The binder covers a mostly helical surface of an archaeal S49 family peptidase, where polar and acidic side chains lie beside a methionine and a loop bearing a histidine. The binder is an antibody Fv. All structures and binding effects here are computed rather than measured, and may be mistaken.

Target sequence: MTPRERELMTGMGNCYASCHEDFEHTVEMVGDARGLSIDQVKSMLEDIRGKYGKDLDYQKLRGRLPKDFPL

Starting Fv: VH: QVQLVQSGAEVKKPGSSVKVSCKASGYTFTDYDIHWVRQAPGQGLEWMGIIFPEMGLAYYNQRFKGRVTITADESTSTAYMELSSLRSEDTAVYYCARRDHEKEYILYWGQGTLVTVSS VL: DIVMTQTPLSLSVTPGQPASISCRSSQSLLHSNGNTYLHWYLQKPGQSPQLLIYKASNRLSGVPDRFSGSGSGTDFTLKISRVEAEDVGVYYCMQDVRVLLTFGQGTKLEIK

A model of the two together, with the target as the first chain:
């Protein structure tokens, strides 16, 4: 996982609680900090999942997030 | 006991910058976000932004975009808010604040820091 | 941004009488998780804001039971059943259903 991709996943882990564990609001907050739209962040998260979904690094970062997040 | 203790009052000239500190105690600093809120004299409360100290990530109200920088120092358990290109309308009390234990609402407030901008 | 509008902006009340403060939001504050993220704060003279009511109707522990919050969607009310001298200050509603937190303009409560 690239540093940029890891930063996006880390941002999700930092923000979800402040976003009431809501996926849409977490994505919006992470996107606002990086000048990205909600759709851009969602697309990037889907790409990360597709590339790294079985990787231990990804699984560790994903494990910080609510189970019902579509990741 | 959760406490947020802010730096002292400041008097600044237009065009300068100010950096307000917020020292946290009574909890693990990196576990909670810190909000910054200001209040102009006789006016209401205005949210400026939030920082998540674990990775130093900050999010800003667009009204302050480009003029505000929020940072955190884990080693001193201190958050900072820096406002640049100061104007007279930036005269306000600046607060730091933290959510409750379950992170559902803002509960703890610093004592406030008066920043006066005058020529 | 979610605009929060309070009425009245100023209120003068005889001790022992009730007071009521309205807060309206430009968008629903009901979250899909069933919670309504509307909170009420009191700022006493010379003090930092203090929380009274969270999530529309929940009184924070230690807040007197003469304070109550009600409402849903976009319309909310803070009621004080019997105003006391210690209730003087400015009352704010605030939403954090969205990332950008916003406050009402404040309602100054005074004793006549």
């Amino acid at each position: 996982m690239t540093p940029r991709e890891r930063e996006l996943m880390t941002g999700m882990g930092n923000c979800y609680a402040s976003c009431h564990e809501d996926f849409e609001h977490t994505v919006e907050m992470v996107g606002d900090a990086r000048g990205l739209s909600i759709d851009q962040v969602k697309s990037m998260l889907e790409d990360i999942r597709g590339k790294y979904g079985k990787d231990l690094d990804y699984q560790k970062l994903r494990g910080r997030l609510p189970k019902d997040f579509p990741l | 006991q959760v406490q947020l203790v802010q730096s002292g009052a400041e008097v600044k000239k237009p065009g300068s910058s100010v950096k307000v500190s917020c020292k946290a105690s009574g909890y693990t600093f990196t576990d909670y976000d810190i909000h910054w809120v200001r209040q102009a004299p006789g006016q209401g409360l205005e949210w400026m932004g939030i920082i998540f100290p674990e990775m130093g990530l900050a999010y800003y109200n667009q009204r302050f975009k480009g003029r505000v920088t929020i940072t955190a120092d884990e080693s001193t358990s201190t958050a900072y808010m820096e406002l640049s290109s100061l104007r007279s309308e930036d005269t306000a009390v600046y607060y730091c604040a933290r959510r409750d234990h379950e992170k559902e609402y803002i509960l703890y407030w610093g004592q406030g820091t008066l920043v006066t901008v005058s020529s | 941004d979610i605009v929060m509008t309070q009425t009245p902006l100023s209120l003068s009340v005889t001790p022992g009488q009730p007071a009521s403060i309205s807060c309206r939001s430009s968008q629903s504050l009901l979250h899909s998780n069933g919670n309504t993220y509307l909170h009420w704060y009191l700022q006493k003279p010379g003090q930092s804001p203090q929380l009274l009511i969270y999530k529309a109707s929940n009184r924070l522990s230690g807040v007197p039971d003469r304070f109550s919050g009600s409402g849903s969607g976009t319309d909310f009310t803070l009621k004080i059943s019997r105003v006391e001298a210690e209730d003087v200050g400015v009352y704010y509603c605030m939403q954090d259903v969205r990332v950008l937190l916003t406050f009402g303009q404040g309602t100054k409560l005074e004793i006549k």

Numbering runs sequentially along each chain, following no antibody scheme. Binder residues are marked VH or VL. Each candidate is made from, and compared with, the reference: the best design so far.

Is the interaction with the target likely to be reinforced by VH Phe52→His? In the starting design, this CDR-H2 phenylalanine rests against target Asn14, Cys15, Ser18 and Met29.

Prediction: No, it is likely left as is, and the reference stays. The histidine loses target Ser18, keeps the other contacts and adds a hydrogen bond to the backbone of target Asn14. Elsewhere, VL His31 moves its hydrogen bond from target Asp22 to the backbone of target Cys19. A smaller, more polar ring apparently serves about as well.

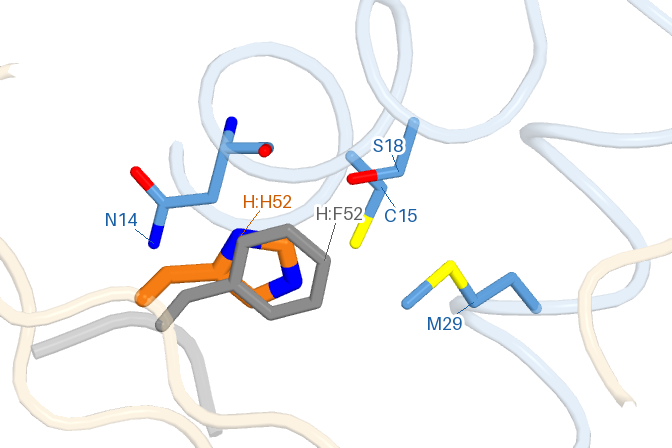
VH Phe52→His beside target Asn14, Cys15, Ser18 and Met29, with the old side chain gray, the new one orange and target residues blue. Throughout, dashed lines are the polar contacts of just the one model drawn; the discussion ignores those that don't recur across predictions.

Does VL Tyr37→Ser sacrifice predicted binding strength? The tyrosine, in CDR-L1, lies against His20 in the target's loop.

Prediction: Yes, a great deal of predicted strength is sacrificed, and the tyrosine is kept. No reliable bound structure emerges, so the new contacts are unknown. Serine is probably too short to replace the broad face that tyrosine offers the histidine ring.

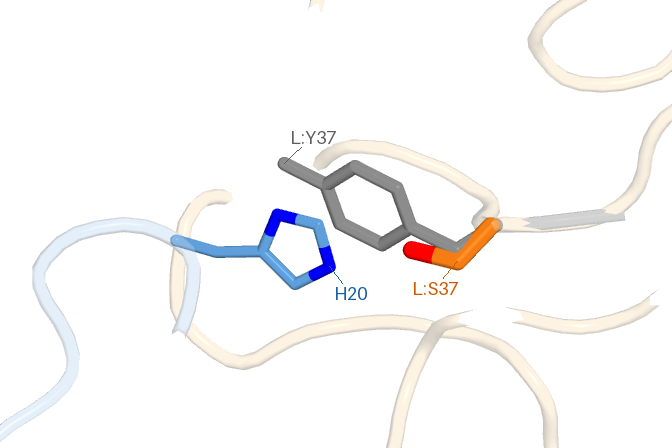
VL Tyr37→Ser near target His20, with the candidate overlaid on the reference pose.

Is a candidate combining VH Met55→Asn, VL Val97→Asn and VL Val99→Tyr predicted to bind better or worse than the reference? The CDR-H2 methionine contacts target Thr10 and Asn14. In CDR-L3, VL Val97 only grazes target His20 and His25, while VL Val99 sits against target Met29.

Prediction: Better; computed binding improves greatly, and all three replacements enter the reference. VH Asn55 still meets target Thr10 and now hydrogen-bonds to target Asn14. VL Asn97 remains peripheral. VL Tyr99 keeps target Met29 and reaches target Asp32, adding both packing and a hydrogen bond. Meanwhile, VH Phe52 loses target Cys15 and Ser18, and VL His31 trades its bond to target Asp22 for one to the Cys19 backbone. The new polar partners for target Asn14 and Asp32 plausibly explain the gain, but no single replacement can be credited.

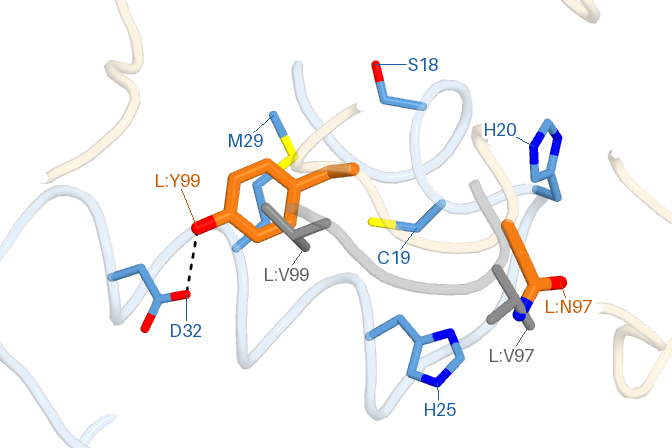
VL Val99→Tyr and VL Val97→Asn among target His20, His25, Met29 and Asp32.

Does computed binding rise after VL Ser32→Arg? This CDR-L1 serine hydrogen-bonds to target Asp22.

Prediction: No, modelled binding stays flat, so the serine remains. Arginine forms a salt bridge with the same aspartate. The attraction may be offset by the cost of desolvating the charges and restraining a long side chain.

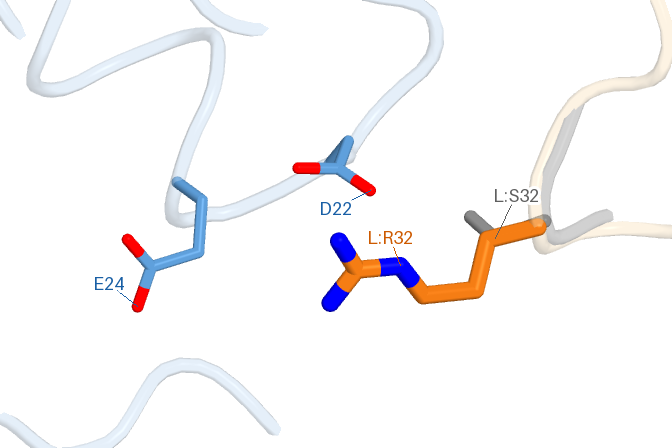
VL Ser32→Arg with target Asp22 and Glu24.

Do VL His31→Thr, VL Arg98→Gln and VL Tyr99→Val together improve or worsen modelled binding? The CDR-L1 histidine touches target His20 and Asp22 and bonds to the backbone of target Cys19. In CDR-L3, the arginine packs against and hydrogen-bonds to target His25 and pairs with target Glu28, while the tyrosine engages target Met29 and Asp32.

Prediction: They are expected to worsen it sharply, and none is retained. The complex cannot be modelled with confidence. All three side chains shrink and a positive charge disappears, which probably strips away much of the VL interface, although their separate shares are unresolved.

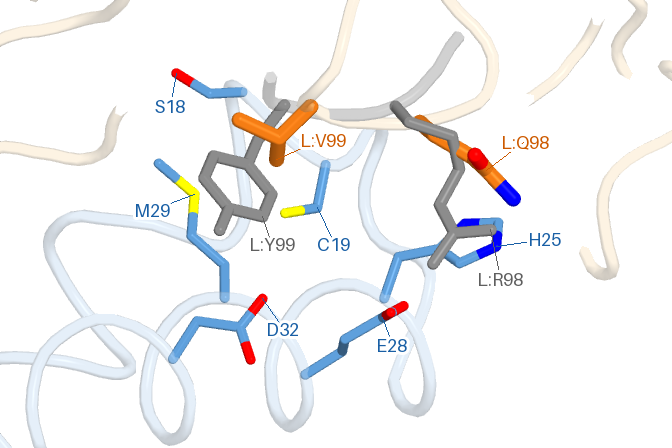
VL Tyr99→Val and VL Arg98→Gln near target His25, Glu28, Met29 and Asp32.

Is the combination of VH Leu57→His, VL Tyr37→His and VL Asp96→Pro expected to weaken or strengthen binding? The CDR-H2 leucine lightly brushes target Glu7, Thr10 and Asn14. The tyrosine leans on target His20, to which the CDR-L3 aspartate makes a backbone hydrogen bond.

Prediction: It weakens predicted binding severely, leaving the reference unchanged. There is no trustworthy pose to inspect. Proline restricts the backbone and lacks an amide hydrogen, so together with the smaller ring at VL 37 it may disrupt the site holding target His20. The VH replacement could also contribute.

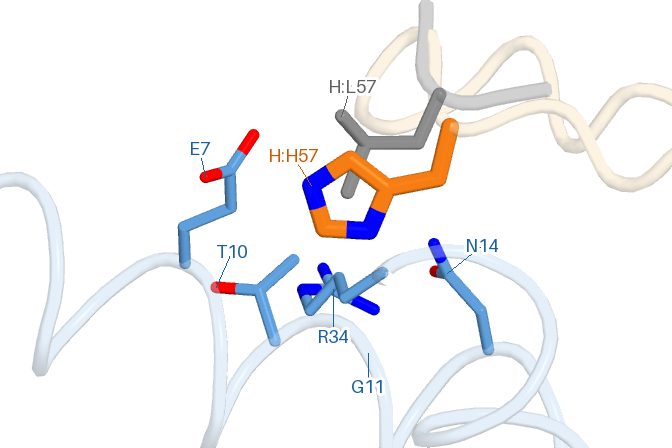
VH Leu57→His overlaid on the reference pose, near target Glu7, Thr10, Gly11, Asn14 and Arg34.

Is VH Phe52→Ser likely to reinforce the interaction? In the current reference, the phenylalanine packs only against target Asn14.

Prediction: No, the interaction is likely undermined, and heavily, so phenylalanine stays. Serine scarcely reaches target Asn14. Since histidine is tolerated here in the starting design, the position seems to need the bulk of a ring more than strict hydrophobicity.

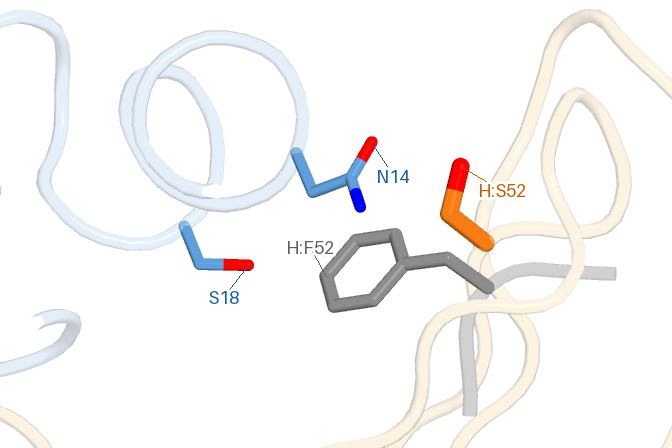
VH Phe52→Ser beside target Asn14 and Ser18.

Does VL Arg98→Ser sacrifice modelled binding strength? The arginine lies along target His25, hydrogen-bonds to it and forms a salt bridge with target Glu28.

Prediction: Yes, computed strength falls steeply, and the arginine is retained. Serine keeps only a faint contact with target His25. Both reach and charge probably matter, as they let one side chain engage two residues about a helical turn apart.

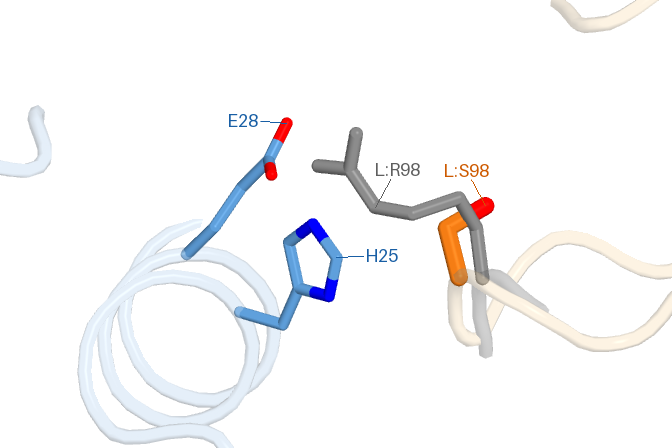
VL Arg98→Ser with target His25 and Glu28.

Suppose you are deciding whether to order VH Glu104→Asn: is it expected to bind better or worse than the reference? This CDR-H3 glutamate makes only marginal contact with target His20.

Prediction: Better; predicted binding improves, and this candidate becomes the reference. Asparagine hydrogen-bonds to the backbone of target Ala17. Its amide can donate to a backbone carbonyl, which a charged glutamate cannot, and that is a likely source of the gain.

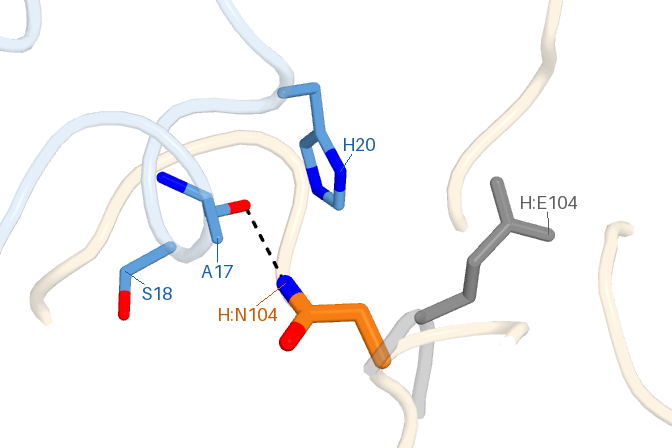
VH Glu104→Asn near target Ala17, Ser18 and His20.

Does predicted binding rise after VH Tyr59→Ala? This CDR-H2 tyrosine hydrogen-bonds to target Asn14 and spreads across target Asn14, Cys15, Met29 and Ala33.

Prediction: No, modelled binding falls a long way, and the reference stands. Alanine just grazes target Ala33. VH Phe52 picks up target Cys15 and Met29, and VH Glu54 bonds to target Asn14, but VH Leu57 loses its packing and VL His31 its bond to target Cys19. The rearrangement apparently cannot make up for the missing ring and hydroxyl.

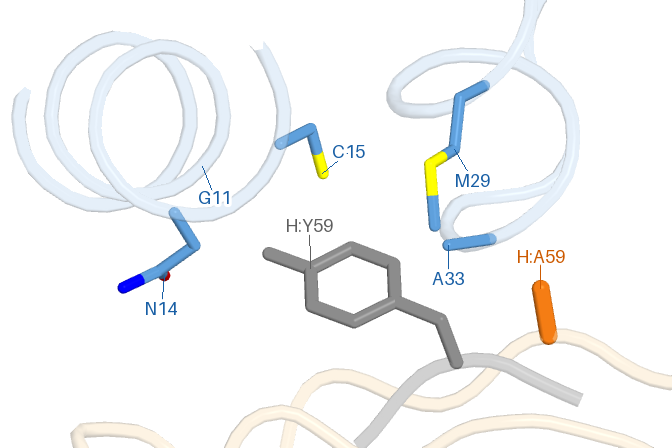
VH Tyr59→Ala among target Gly11, Asn14, Cys15, Met29 and Ala33.

Can you tell whether VL Asp96→Asn improves or worsens predicted binding? The aspartate uses its backbone to hydrogen-bond to target His20.

Prediction: It improves computed binding and is carried into the reference. The backbone bond persists, and nearby VL Arg98 gains a hydrogen bond to target His25. The residue's own contacts do not explain the result; removing a negative charge near an acidic surface may help.

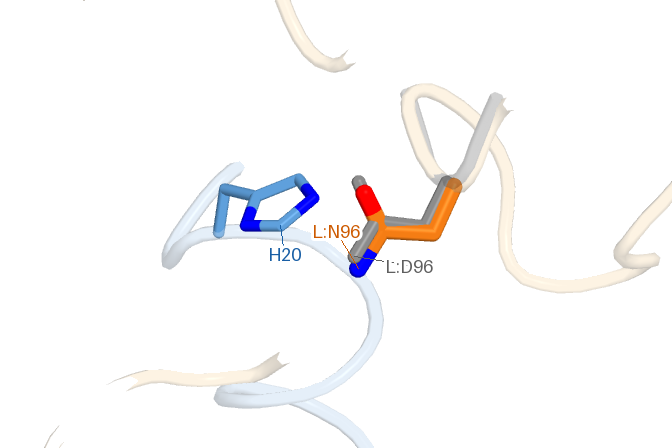
VL Asp96→Asn beside target His20.

Does VH Leu57→Val weaken or strengthen computed binding? In this reference, the leucine rests on target Glu7 and Thr10.

Prediction: It weakens predicted binding, so leucine stays. Valine gives up both contacts and only skims target Asn14. Framework residue VH Gln62 loses its bond to the backbone of target Asp32, while VL Ser32 gains one to target Asp22. Valine is probably too short to lie against this stretch of helix.

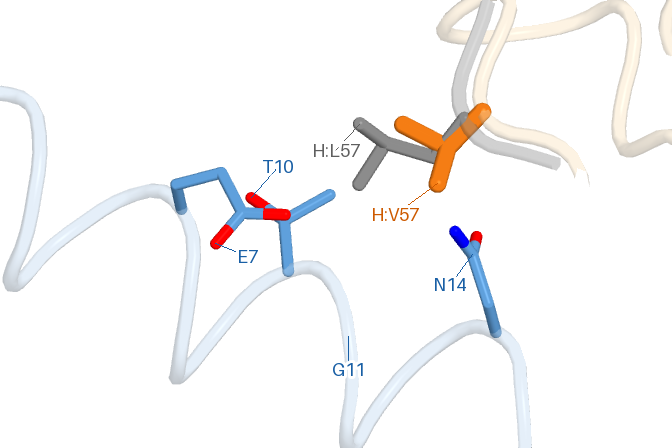
VH Leu57→Val with target Glu7, Thr10, Gly11 and Asn14.

Is the interaction likely to be reinforced by VH Phe52→Met, VH Tyr59→Ala and VL Tyr99→Asp together? Both VH rings contact target Asn14, with the tyrosine also covering target Cys15, Met29 and Ala33. The VL ring meets target Met29 and Asp32.

Prediction: No, it is likely undermined badly, and the reference is kept. No dependable binding arrangement is found. Three aromatic rings are gone, and the new aspartate may repel target Asp32. The alanine replacement is very costly alone, so the effects of the other two remain uncertain.

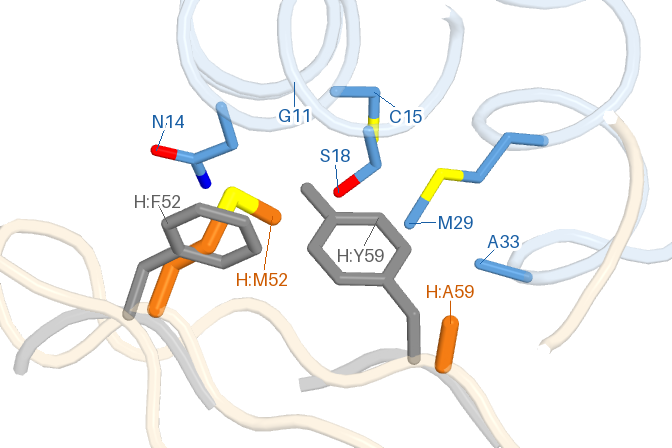
VH Tyr59→Ala and VH Phe52→Met overlaid on the reference pose, near target Asn14, Cys15, Ser18, Met29 and Ala33.

Does VL His31→Lys sacrifice computed binding strength? The histidine sits against target His20 and hydrogen-bonds to the backbone of target Cys19.

Prediction: Yes, much of the expected strength is lost, and histidine remains. The candidate cannot be placed reliably on the target. Lysine can donate hydrogen bonds, but its flexible, charged chain presumably cannot reproduce the fit of a compact ring.

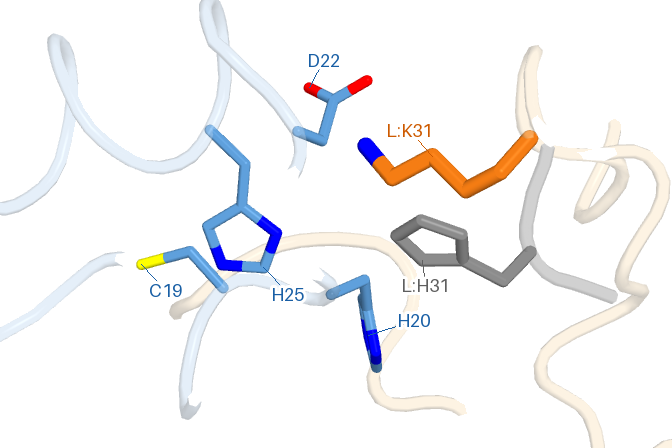
VL His31→Lys near target Cys19, His20, Asp22 and His25.

Is the VL Tyr99→His candidate predicted to bind better or worse than the reference? The tyrosine contacts target Met29 and Asp32 and hydrogen-bonds to the latter.

Prediction: Worse; modelled binding drops sharply, and tyrosine is kept. Histidine still bonds to target Asp32, packs against target Glu28 and Met29, and makes a backbone hydrogen bond to target His25. Across the interface, VH Asp33 and VH Phe52 gain contacts, while VH Asn55 and VH Leu57 lose their packing around target Thr10. These contacts do not readily explain so large a drop; the shorter ring may shift how the Fv sits.

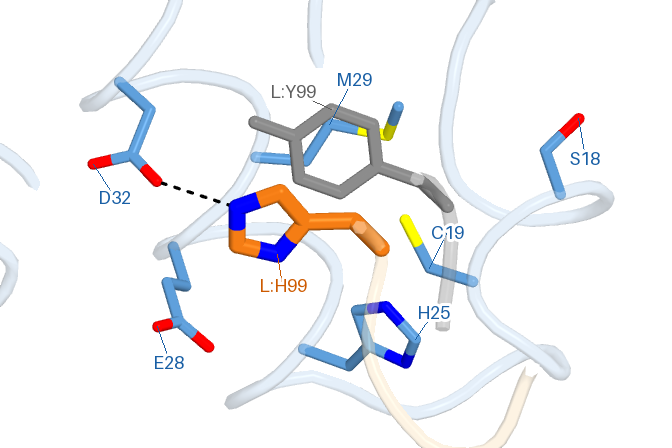
VL Tyr99→His among target His25, Glu28, Met29 and Asp32.

The best design overall carries VH Met55→Asn, VH Glu104→Asn, VL Asp96→Asn, VL Val97→Asn and VL Val99→Tyr. It is predicted to bind far better than the start, with a confidently modelled interface.

Its sequence: VH: QVQLVQSGAEVKKPGSSVKVSCKASGYTFTDYDIHWVRQAPGQGLEWMGIIFPENGLAYYNQRFKGRVTITADESTSTAYMELSSLRSEDTAVYYCARRDHEKNYILYWGQGTLVTVSS VL: DIVMTQTPLSLSVTPGQPASISCRSSQSLLHSNGNTYLHWYLQKPGQSPQLLIYKASNRLSGVPDRFSGSGSGTDFTLKISRVEAEDVGVYYCMQNNRYLLTFGQGTKLEIK

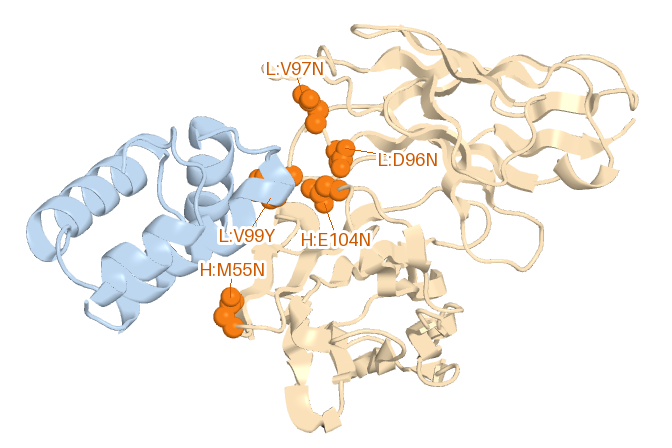
The whole final complex, with the target pale blue, the binder pale orange and side chains that differ from the start as orange spheres.

The predictions favor aromatic rings over the target's helical face: VH Tyr59 across target Asn14, Cys15, Met29 and Ala33, a ring at VH 52 beside target Asn14, and VL Tyr99 spanning target Met29 and Asp32. At the loop, they favor VL His31 and VL Tyr37 against target His20. VL Arg98 supplies length and positive charge for target His25 and Glu28, and VH Leu57 reaches target Glu7 and Thr10.

Around these positions, neutral asparagine is preferred to the acidic residues at VH 104 and VL 96. VH Asn55 bonds to target Asn14 and VH Glu54 pairs with target Arg64, though neither is tested alone. The changes to avoid are shortening the large contact residues, putting lysine at VL 31 and substituting histidine at VL 99. A salt bridge from VL 32 to target Asp22 brings no predicted advantage.